Side-chain swaps in a minibinder against a Microbacteriaceae cupin domain protein

A phenylalanine at the start of a strand, just past a polar serine-glutamate-asparagine loop, was the landmark of this binding site. The target was a cupin domain-containing protein from Microbacteriaceae, possibly one domain of a longer chain, and the binder was a 63-residue minibinder with two helices. All structures here were predicted, and every change in binding was calculated from them rather than measured.

Target sequence: MSHGDVQLESENFRVTQWVLQPEEEIPLHLHEHHYVVVPLVNGTLKVVPTEGDSFELALTKGVAYERSAGAHHVVGNAGSEELRFLEVENLHTGLTG

Starting binder: MSKKKKSKEELKEELQEVVEELAEIMAENGEEDNREALKNFLKKVDQRDDSFFGLEEEEEEEE

The two are predicted to dock like this:
Amino acid sequence: MSHGDVQLESENFRVTQWVLQPEEEIPLHLHEHHYVVVPLVNGTLKVVPTEGDSFELALTKGVAYERSAGAHHVVGNAGSEELRFLEVENLHTGLTG
Amino acid sequence: MSKKKKSKEELKEELQEVVEELAEIMAENGEEDNREALKNFLKKVDQRDDSFFGLEEEEEEEE
Repeated sequence: MSHGDVQLESENFRVTQWVLQPEEEIPLHLHEHHYVVVPLVNGTLKVVPTEGDSFELALTKGVAYERSAGAHHVVGNAGSEELRFLEVENLHTGLTG
Repeated sequence: MSKKKKSKEELKEELQEVVEELAEIMAENGEEDNREALKNFLKKVDQRDDSFFGLEEEEEEEE
């Protein structure tokens, strides 16, 4: 399974599945759109923003949460098992075109 | 050509369709529990005010 596998895309929404093995990271990236994370398994996500302290989020399967456009960070799997989640982007929103 | 901004309701309807299609894909892959996660997400969208998930056309947030 590779990183970032687009599952669906409509006019205004894109759904991407991410799979991270333990210690694996998505390198520094900027989210240009508002998005929601939908965890597919329980796990621990580590978030390292460009400013401020890094933090960990407990991901609970089926408990979605939102993040604003403008999030600029590295995210990683701080757990010991495969982490799998969806990102649903609202392409209508954004910082710039 | 003219780009029309979508109403909040049109975006919610489109999102519902996307999530329902995704839930069917997941069910076909034996991940039926993920359908429940997606239904809970839709419930949050429906129950929250329109700012949830940027559905009210906000340009930026404090970050």

In the starting model, the binder's first helix lay against that landmark, target Phe13, along with the Ser10 to Asn12 loop, Leu8 and Val15. The second helix reached target Val36, Leu40, Lys61 and Ala64, and the loop after it placed two phenylalanines against the target's strands. Each trial was made on the best design so far, called the parent, and compared with it.

1. E61H replaced a glutamate in the binder's acidic tail that had no steady contact with the target. The swap was predicted to be tolerated, without benefit, and the parent stayed. The histidine found no partner either, which suggested that this part of the tail lay outside the interface.

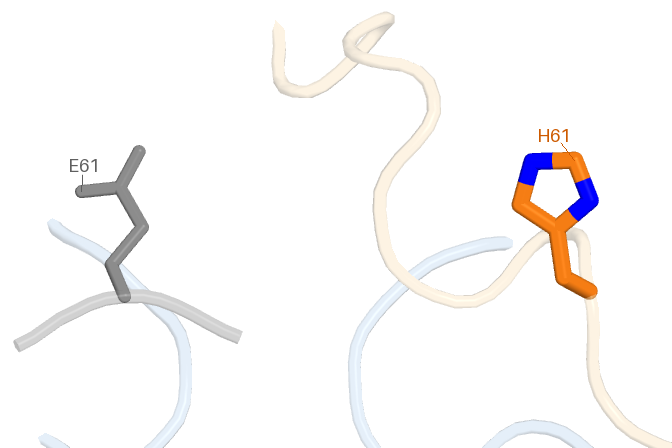
E61H with the old binder laid onto the new pose, the old side chain gray and the new one orange; target residues, blue in close-ups, are too distant to appear here. In every panel, a dashed line is a polar contact in that particular model; the description keeps to bonds found in a majority of the models.

2. L55Q/E61D changed binder Leu55, which only grazed target Phe13 and Asn90, and shortened the unengaged Glu61. The calculation was indifferent to the pair, and it was not kept. Neither new side chain held a target contact, so the leucine's glancing touch had probably been worth little.

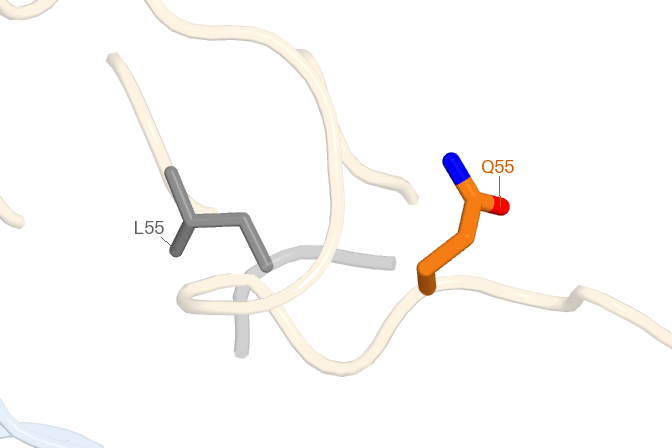
L55Q with the old binder laid onto the new pose and no target residue near enough to draw.

3. L11N/E14L altered two positions on the first helix. Binder Leu11 had rested against target Asn12 and His92. Binder Glu14 had hydrogen-bonded to target Ser10 and Asn12 and to the backbone of Glu11 and Asn12, while also touching Phe13. The variant underperformed in silico and was dropped. The new Asn11 merely brushed target Phe13 and Asn90, and Leu14 lay against target Asn12 and Phe13 with no hydrogen bonds. A leucine side chain cannot satisfy a polar loop, but the packing lost at position 11 could equally have been responsible.

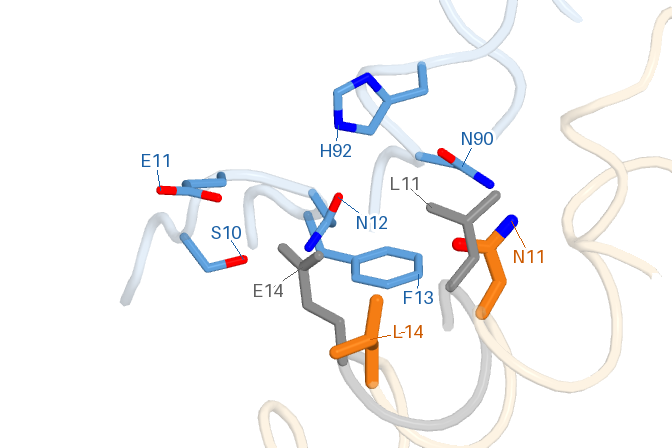
L11N/E14L with target Ser10, Glu11, Asn12, Phe13, Asn90 and His92.

4. E63Q removed the side-chain charge from the binder's last residue, which had no lasting target contact. It made no appreciable difference to the prediction, and the parent was retained. The glutamine also stayed clear of the target, as expected at the end of a loose tail.

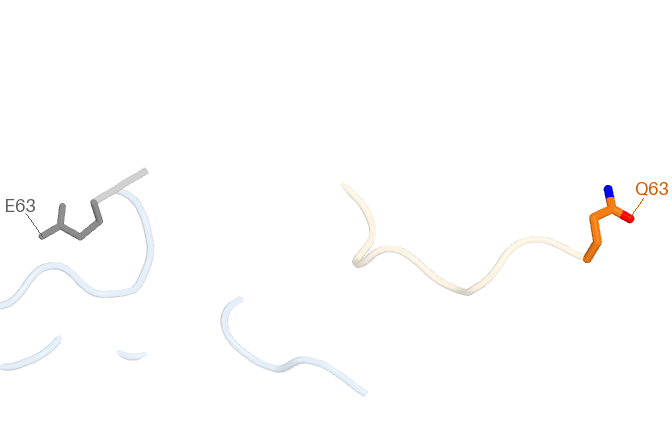
E63Q with the old binder laid onto the new pose and no target residue in range.

5. E14F put an aromatic ring in place of the binder glutamate that hydrogen-bonded to the target's Ser10 to Asn12 loop. It was strongly disfavored by the calculation and was discarded. The variant could not be placed reliably on the target, so no new contacts could be read. A plausible explanation was that a bulky, rigid ring fitted poorly against the loop while offering it no hydrogen bonds.

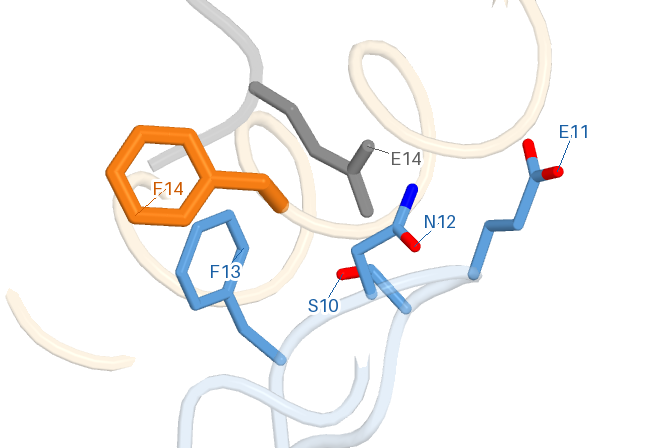
E14F with the variant laid onto the earlier design's pose, beside target Ser10, Glu11, Asn12 and Phe13.

6. F53R/E61I combined another swap at the binder's free Glu61 with one at Phe53. That loop residue had nestled among target Phe13, His34, Tyr35, Val36, Val88, Glu89 and Asn90, with backbone hydrogen bonds to Glu66 and Asn90. The pair was predicted to be damaging and was left behind. No trustworthy pose emerged. The arginine was the likelier cause, since it brought a charge to a largely nonpolar patch and other swaps at position 61 had been harmless, but it was not tested alone.

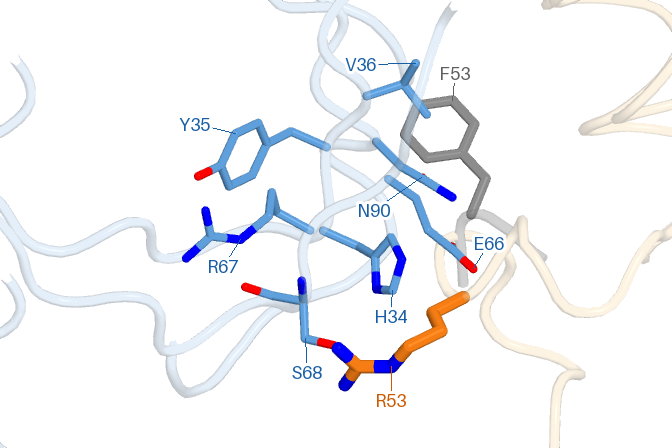
F53R with the variant laid onto the earlier design's pose, among target His34, Tyr35, Val36, Glu66, Arg67, Ser68 and Asn90.

7. L22M/N40L/E59M changed three binder residues: Leu22 had sat on target Leu8 and Val15, Asn40 had skimmed target Gly62, and Glu59 had no steady partner. The variant came out level with the parent in silico and was not adopted. Met22 kept both contacts and added target Gln7, Leu40 settled against target Gly62, and Met59 remained free. The added contacts may have been too superficial to matter.

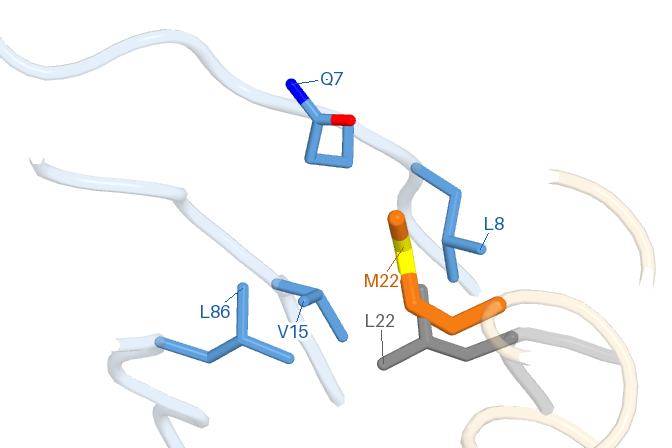
L22M with target Gln7, Leu8, Val15 and Leu86.

8. K44Q replaced a lysine on the second helix that had hydrogen-bonded to the backbone of target Ala64. It outperformed the parent in silico and was carried forward. Gln44 bonded to the backbone of both Gly62 and Ala64 in the target. An amide can both donate and accept hydrogen bonds, which probably suited this stretch of loop backbone better than a charged amine. Further along the helix, binder Asn34 gained a hydrogen bond to target Arg84 and binder Ala37 met target Leu40.

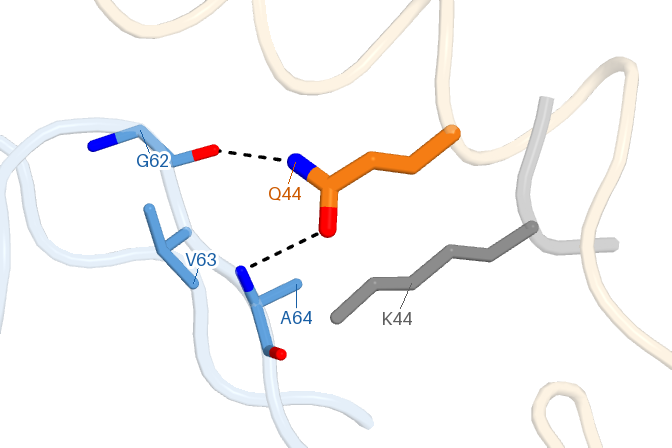
K44Q with target Gly62, Val63 and Ala64.

9. L15I/F41Y changed a hydrophobic residue on each helix. Binder Leu15 had leaned on target Phe13, and binder Phe41 had covered target Val36, Val38, Ala64 and Val88. The calculation disfavored the pair, so the parent stood. Ile15 kept its contact and reached target Val88, which Tyr41 no longer touched. The salt bridge from binder Asp33 to target Lys61 also disappeared, as did the hydrogen bonds from binder Asn34 and Gln44 to target Arg84 and Gly62. A hydroxyl among the valines may have nudged the second helix, although the branched isoleucine could also have contributed.

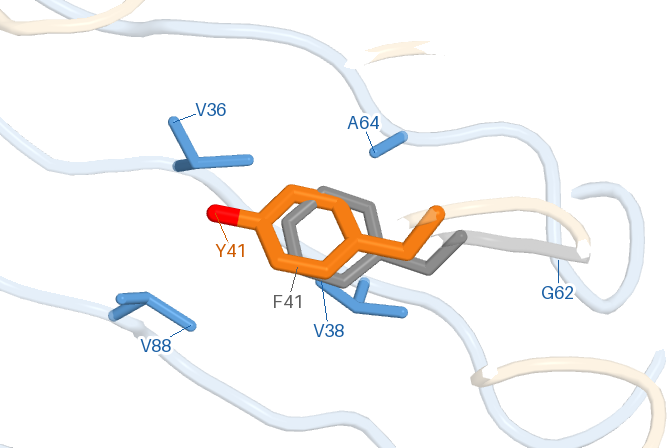
F41Y with target Val36, Val38, Gly62, Ala64 and Val88.

10. M26Y/D49P swapped Met26 on the binder's first helix, by then only faintly touching target Gln17, and Asp49, a binder loop residue with no steady contact. The combination was predicted to be advantageous and became the parent. Tyr26 hydrogen-bonded to target Gln7 and Gln17, Pro49 stayed unengaged, and binder Asp33 gained a salt bridge to target Arg84. A hydroxyl held between two glutamine amides was an appealing explanation, but proline might also have helped by stiffening the loop, and the two effects were not separated.

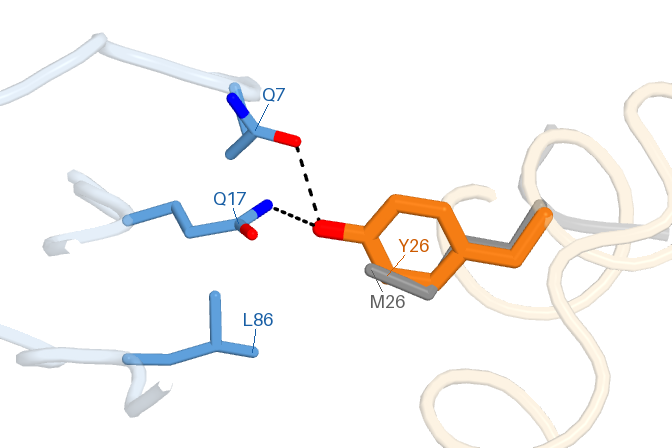
M26Y with target Gln7, Gln17 and Leu86.

11. F53W enlarged binder Phe53, which in this parent touched target Phe13 and made a backbone hydrogen bond to target Asn90. The larger ring was predicted to be tolerated but no better, and it was not kept. Trp53 made the same two contacts, so the position seemed to have room for another aromatic without any use for its extra surface.

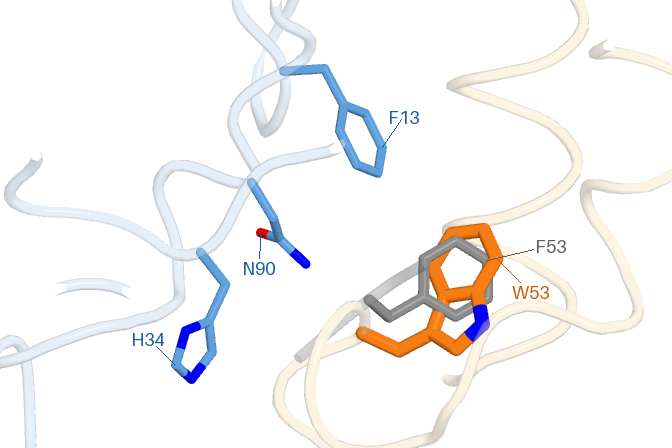
F53W with target Phe13, His34 and Asn90.

12. K6Y replaced a lysine in the binder's opening loop that had formed a salt bridge with target Glu11. The computed outcome was essentially unchanged, and so the parent remained. Tyr6 hydrogen-bonded to target Glu11 and lay against both it and Asn12, apparently an even trade for the charge pair.

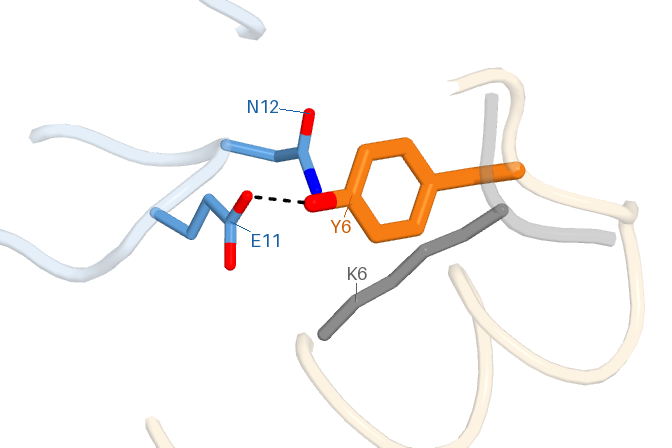
K6Y with target Glu11 and Asn12.

13. E14S/N40S shortened binder Glu14, with its hydrogen bonds to the target's Ser10 to Asn12 loop, and binder Asn40, which by now bonded to the backbone of target Gly62. The calculation neither favored nor disfavored the pair, and it was set aside. Ser14 kept a hydrogen bond to target Asn12 and still touched Phe13, while Ser40 preserved the bond to target Gly62. Beside the leucine and phenylalanine variants, this suggested that position 14 needed polarity more than charge. Serine also removed a negative charge near target Glu11, perhaps offsetting the lost bonds.

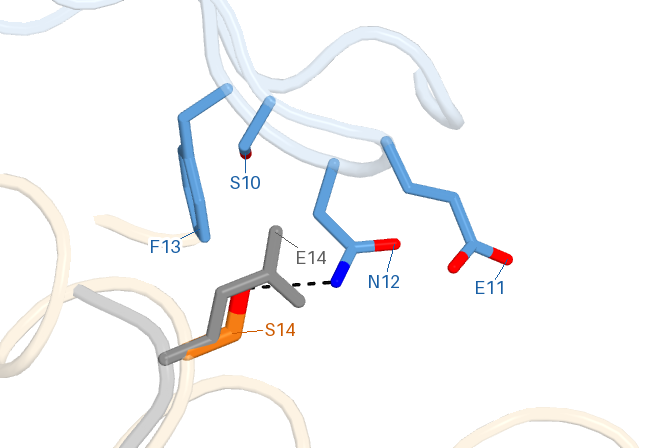
E14S with target Ser10, Glu11, Asn12 and Phe13.

14. R35A trimmed an arginine on the second helix that had no stable target contact. The swap was neutral in silico and was not carried forward. Ala35 did not reach the target either, and alanine's good fit to helices probably made it an easy substitute.

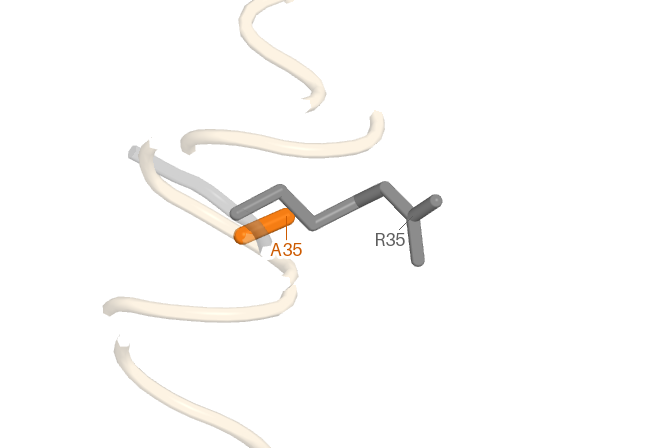
R35A, with no target residue close enough to show.

15. S2P/K6Y/R48L revisited binder Lys6, the salt-bridge partner of target Glu11, together with Ser2 and Arg48, two binder loop residues without steady contacts. This variant was favored by the calculation, and all three swaps entered the parent. Pro2 stayed off the target, Tyr6 lay against target Glu11 and Asn12, and Leu48 reached target Val36. Since K6Y alone had been neutral on the same parent, the gain seemed to need at least one of the other swaps. Leucine extending the nonpolar cover over target Val36 was the most visible candidate, though it was never isolated.

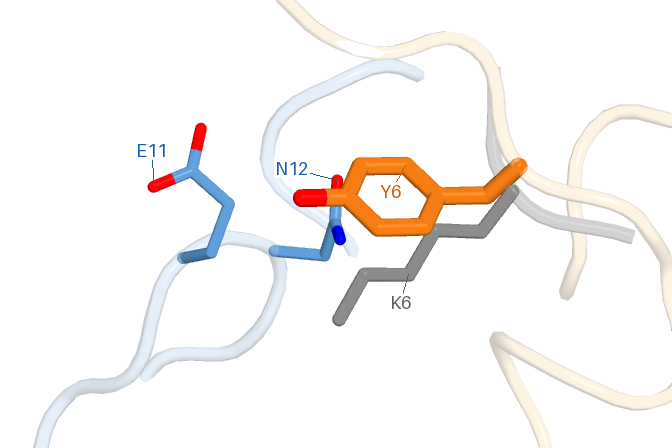
K6Y beside target Glu11 and Asn12.

16. S7T added a methyl group to binder Ser7, a loop residue with no regular target partner. It was predicted to be tolerated, with nothing gained, and the parent was kept. Thr7 likewise made no contact, so the methyl presumably had nothing on the target to press against.

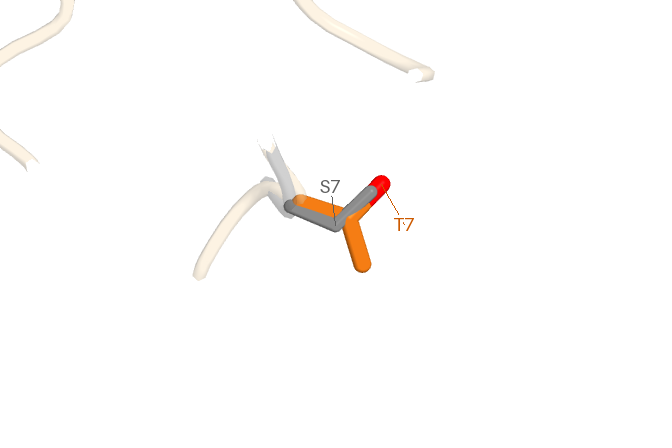
S7T, with no target residue near enough to draw.

17. E21K reversed the charge of binder Glu21, which lay against target Leu8 from the first helix. The variant matched the parent in silico and was not taken up. Lys21 touched the same leucine, suggesting that the contact depended on the hydrocarbon stem the two side chains share.

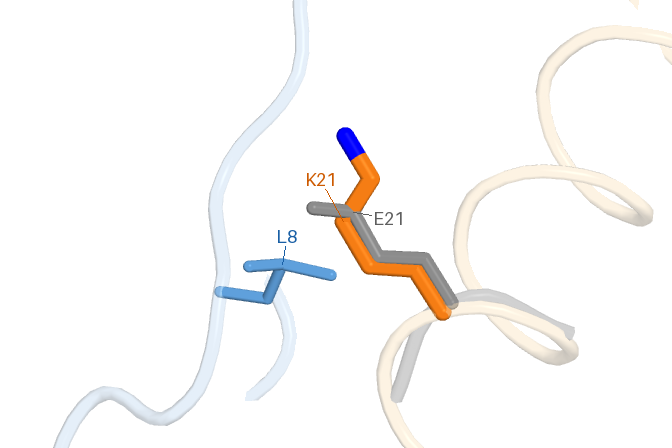
E21K with target Leu8.

18. M1N replaced the binder's first residue, a methionine with no steady target contact. It outperformed the parent in silico and was kept. Asn1 made no contact either, and the interface contacts offered no explanation for the gain.

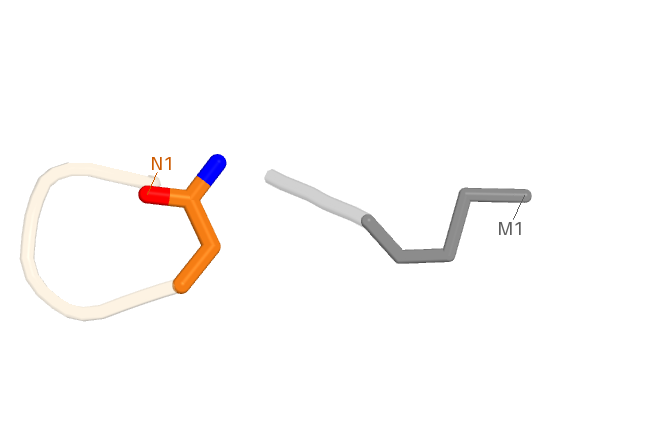
M1N with the old binder laid onto the new pose and no target residue within drawing range.

The best design overall came from trial 18 and carried M1N/S2P/K6Y/M26Y/K44Q/R48L/D49P. It far outperformed the starting binder in silico, and its interface was predicted with confidence.

Final binder: NPKKKYSKEELKEELQEVVEELAEIYAENGEEDNREALKNFLKQVDQLPDSFFGLEEEEEEEE

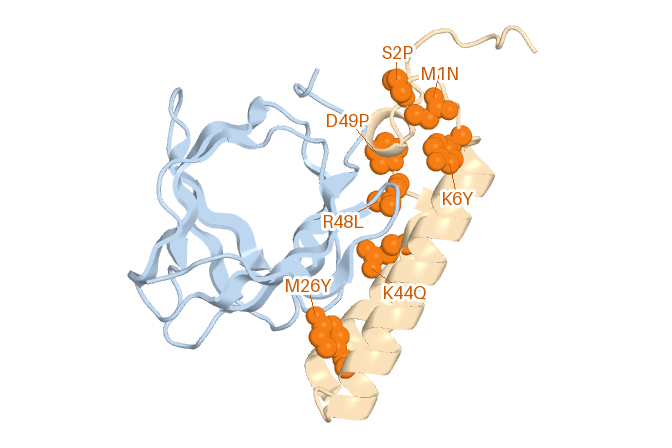
The whole final complex, with the target pale blue, the binder pale orange and the side chains that differ from the start as orange spheres.

Taken together, the predictions favored a nonpolar center on the target's strands. In the final model, binder Leu11, Leu15, Phe52 and Phe53 surrounded target Phe13, with Phe52 occupying much of the patch first held by Phe53. Binder Phe41 covered target Val36, Val38 and Ala64, and Leu48 joined it on Val36. Position 53 accepted either phenylalanine or tryptophan, and position 22 either leucine or methionine.

Around that center, they favored hydrogen-bonding side chains: glutamate or serine at binder position 14 for the target's Ser10 to Asn12 loop, and glutamine at 44 for the backbone of target Gly62 and Ala64. Tyrosine at 26, facing target Gln7 and Gln17, fitted this pattern, although like Leu48 it was only tested with other swaps. Changes to the acidic tail alone brought no predicted benefit.

The clearest thing to avoid was phenylalanine at binder position 14. The predictions also counted against asparagine at 11 with leucine at 14, isoleucine at 15 with tyrosine at 41, and probably arginine at 53. In general, they favored keeping polar groups out of the hydrophobic center and supplying them where the target's loops and glutamines could bond to them.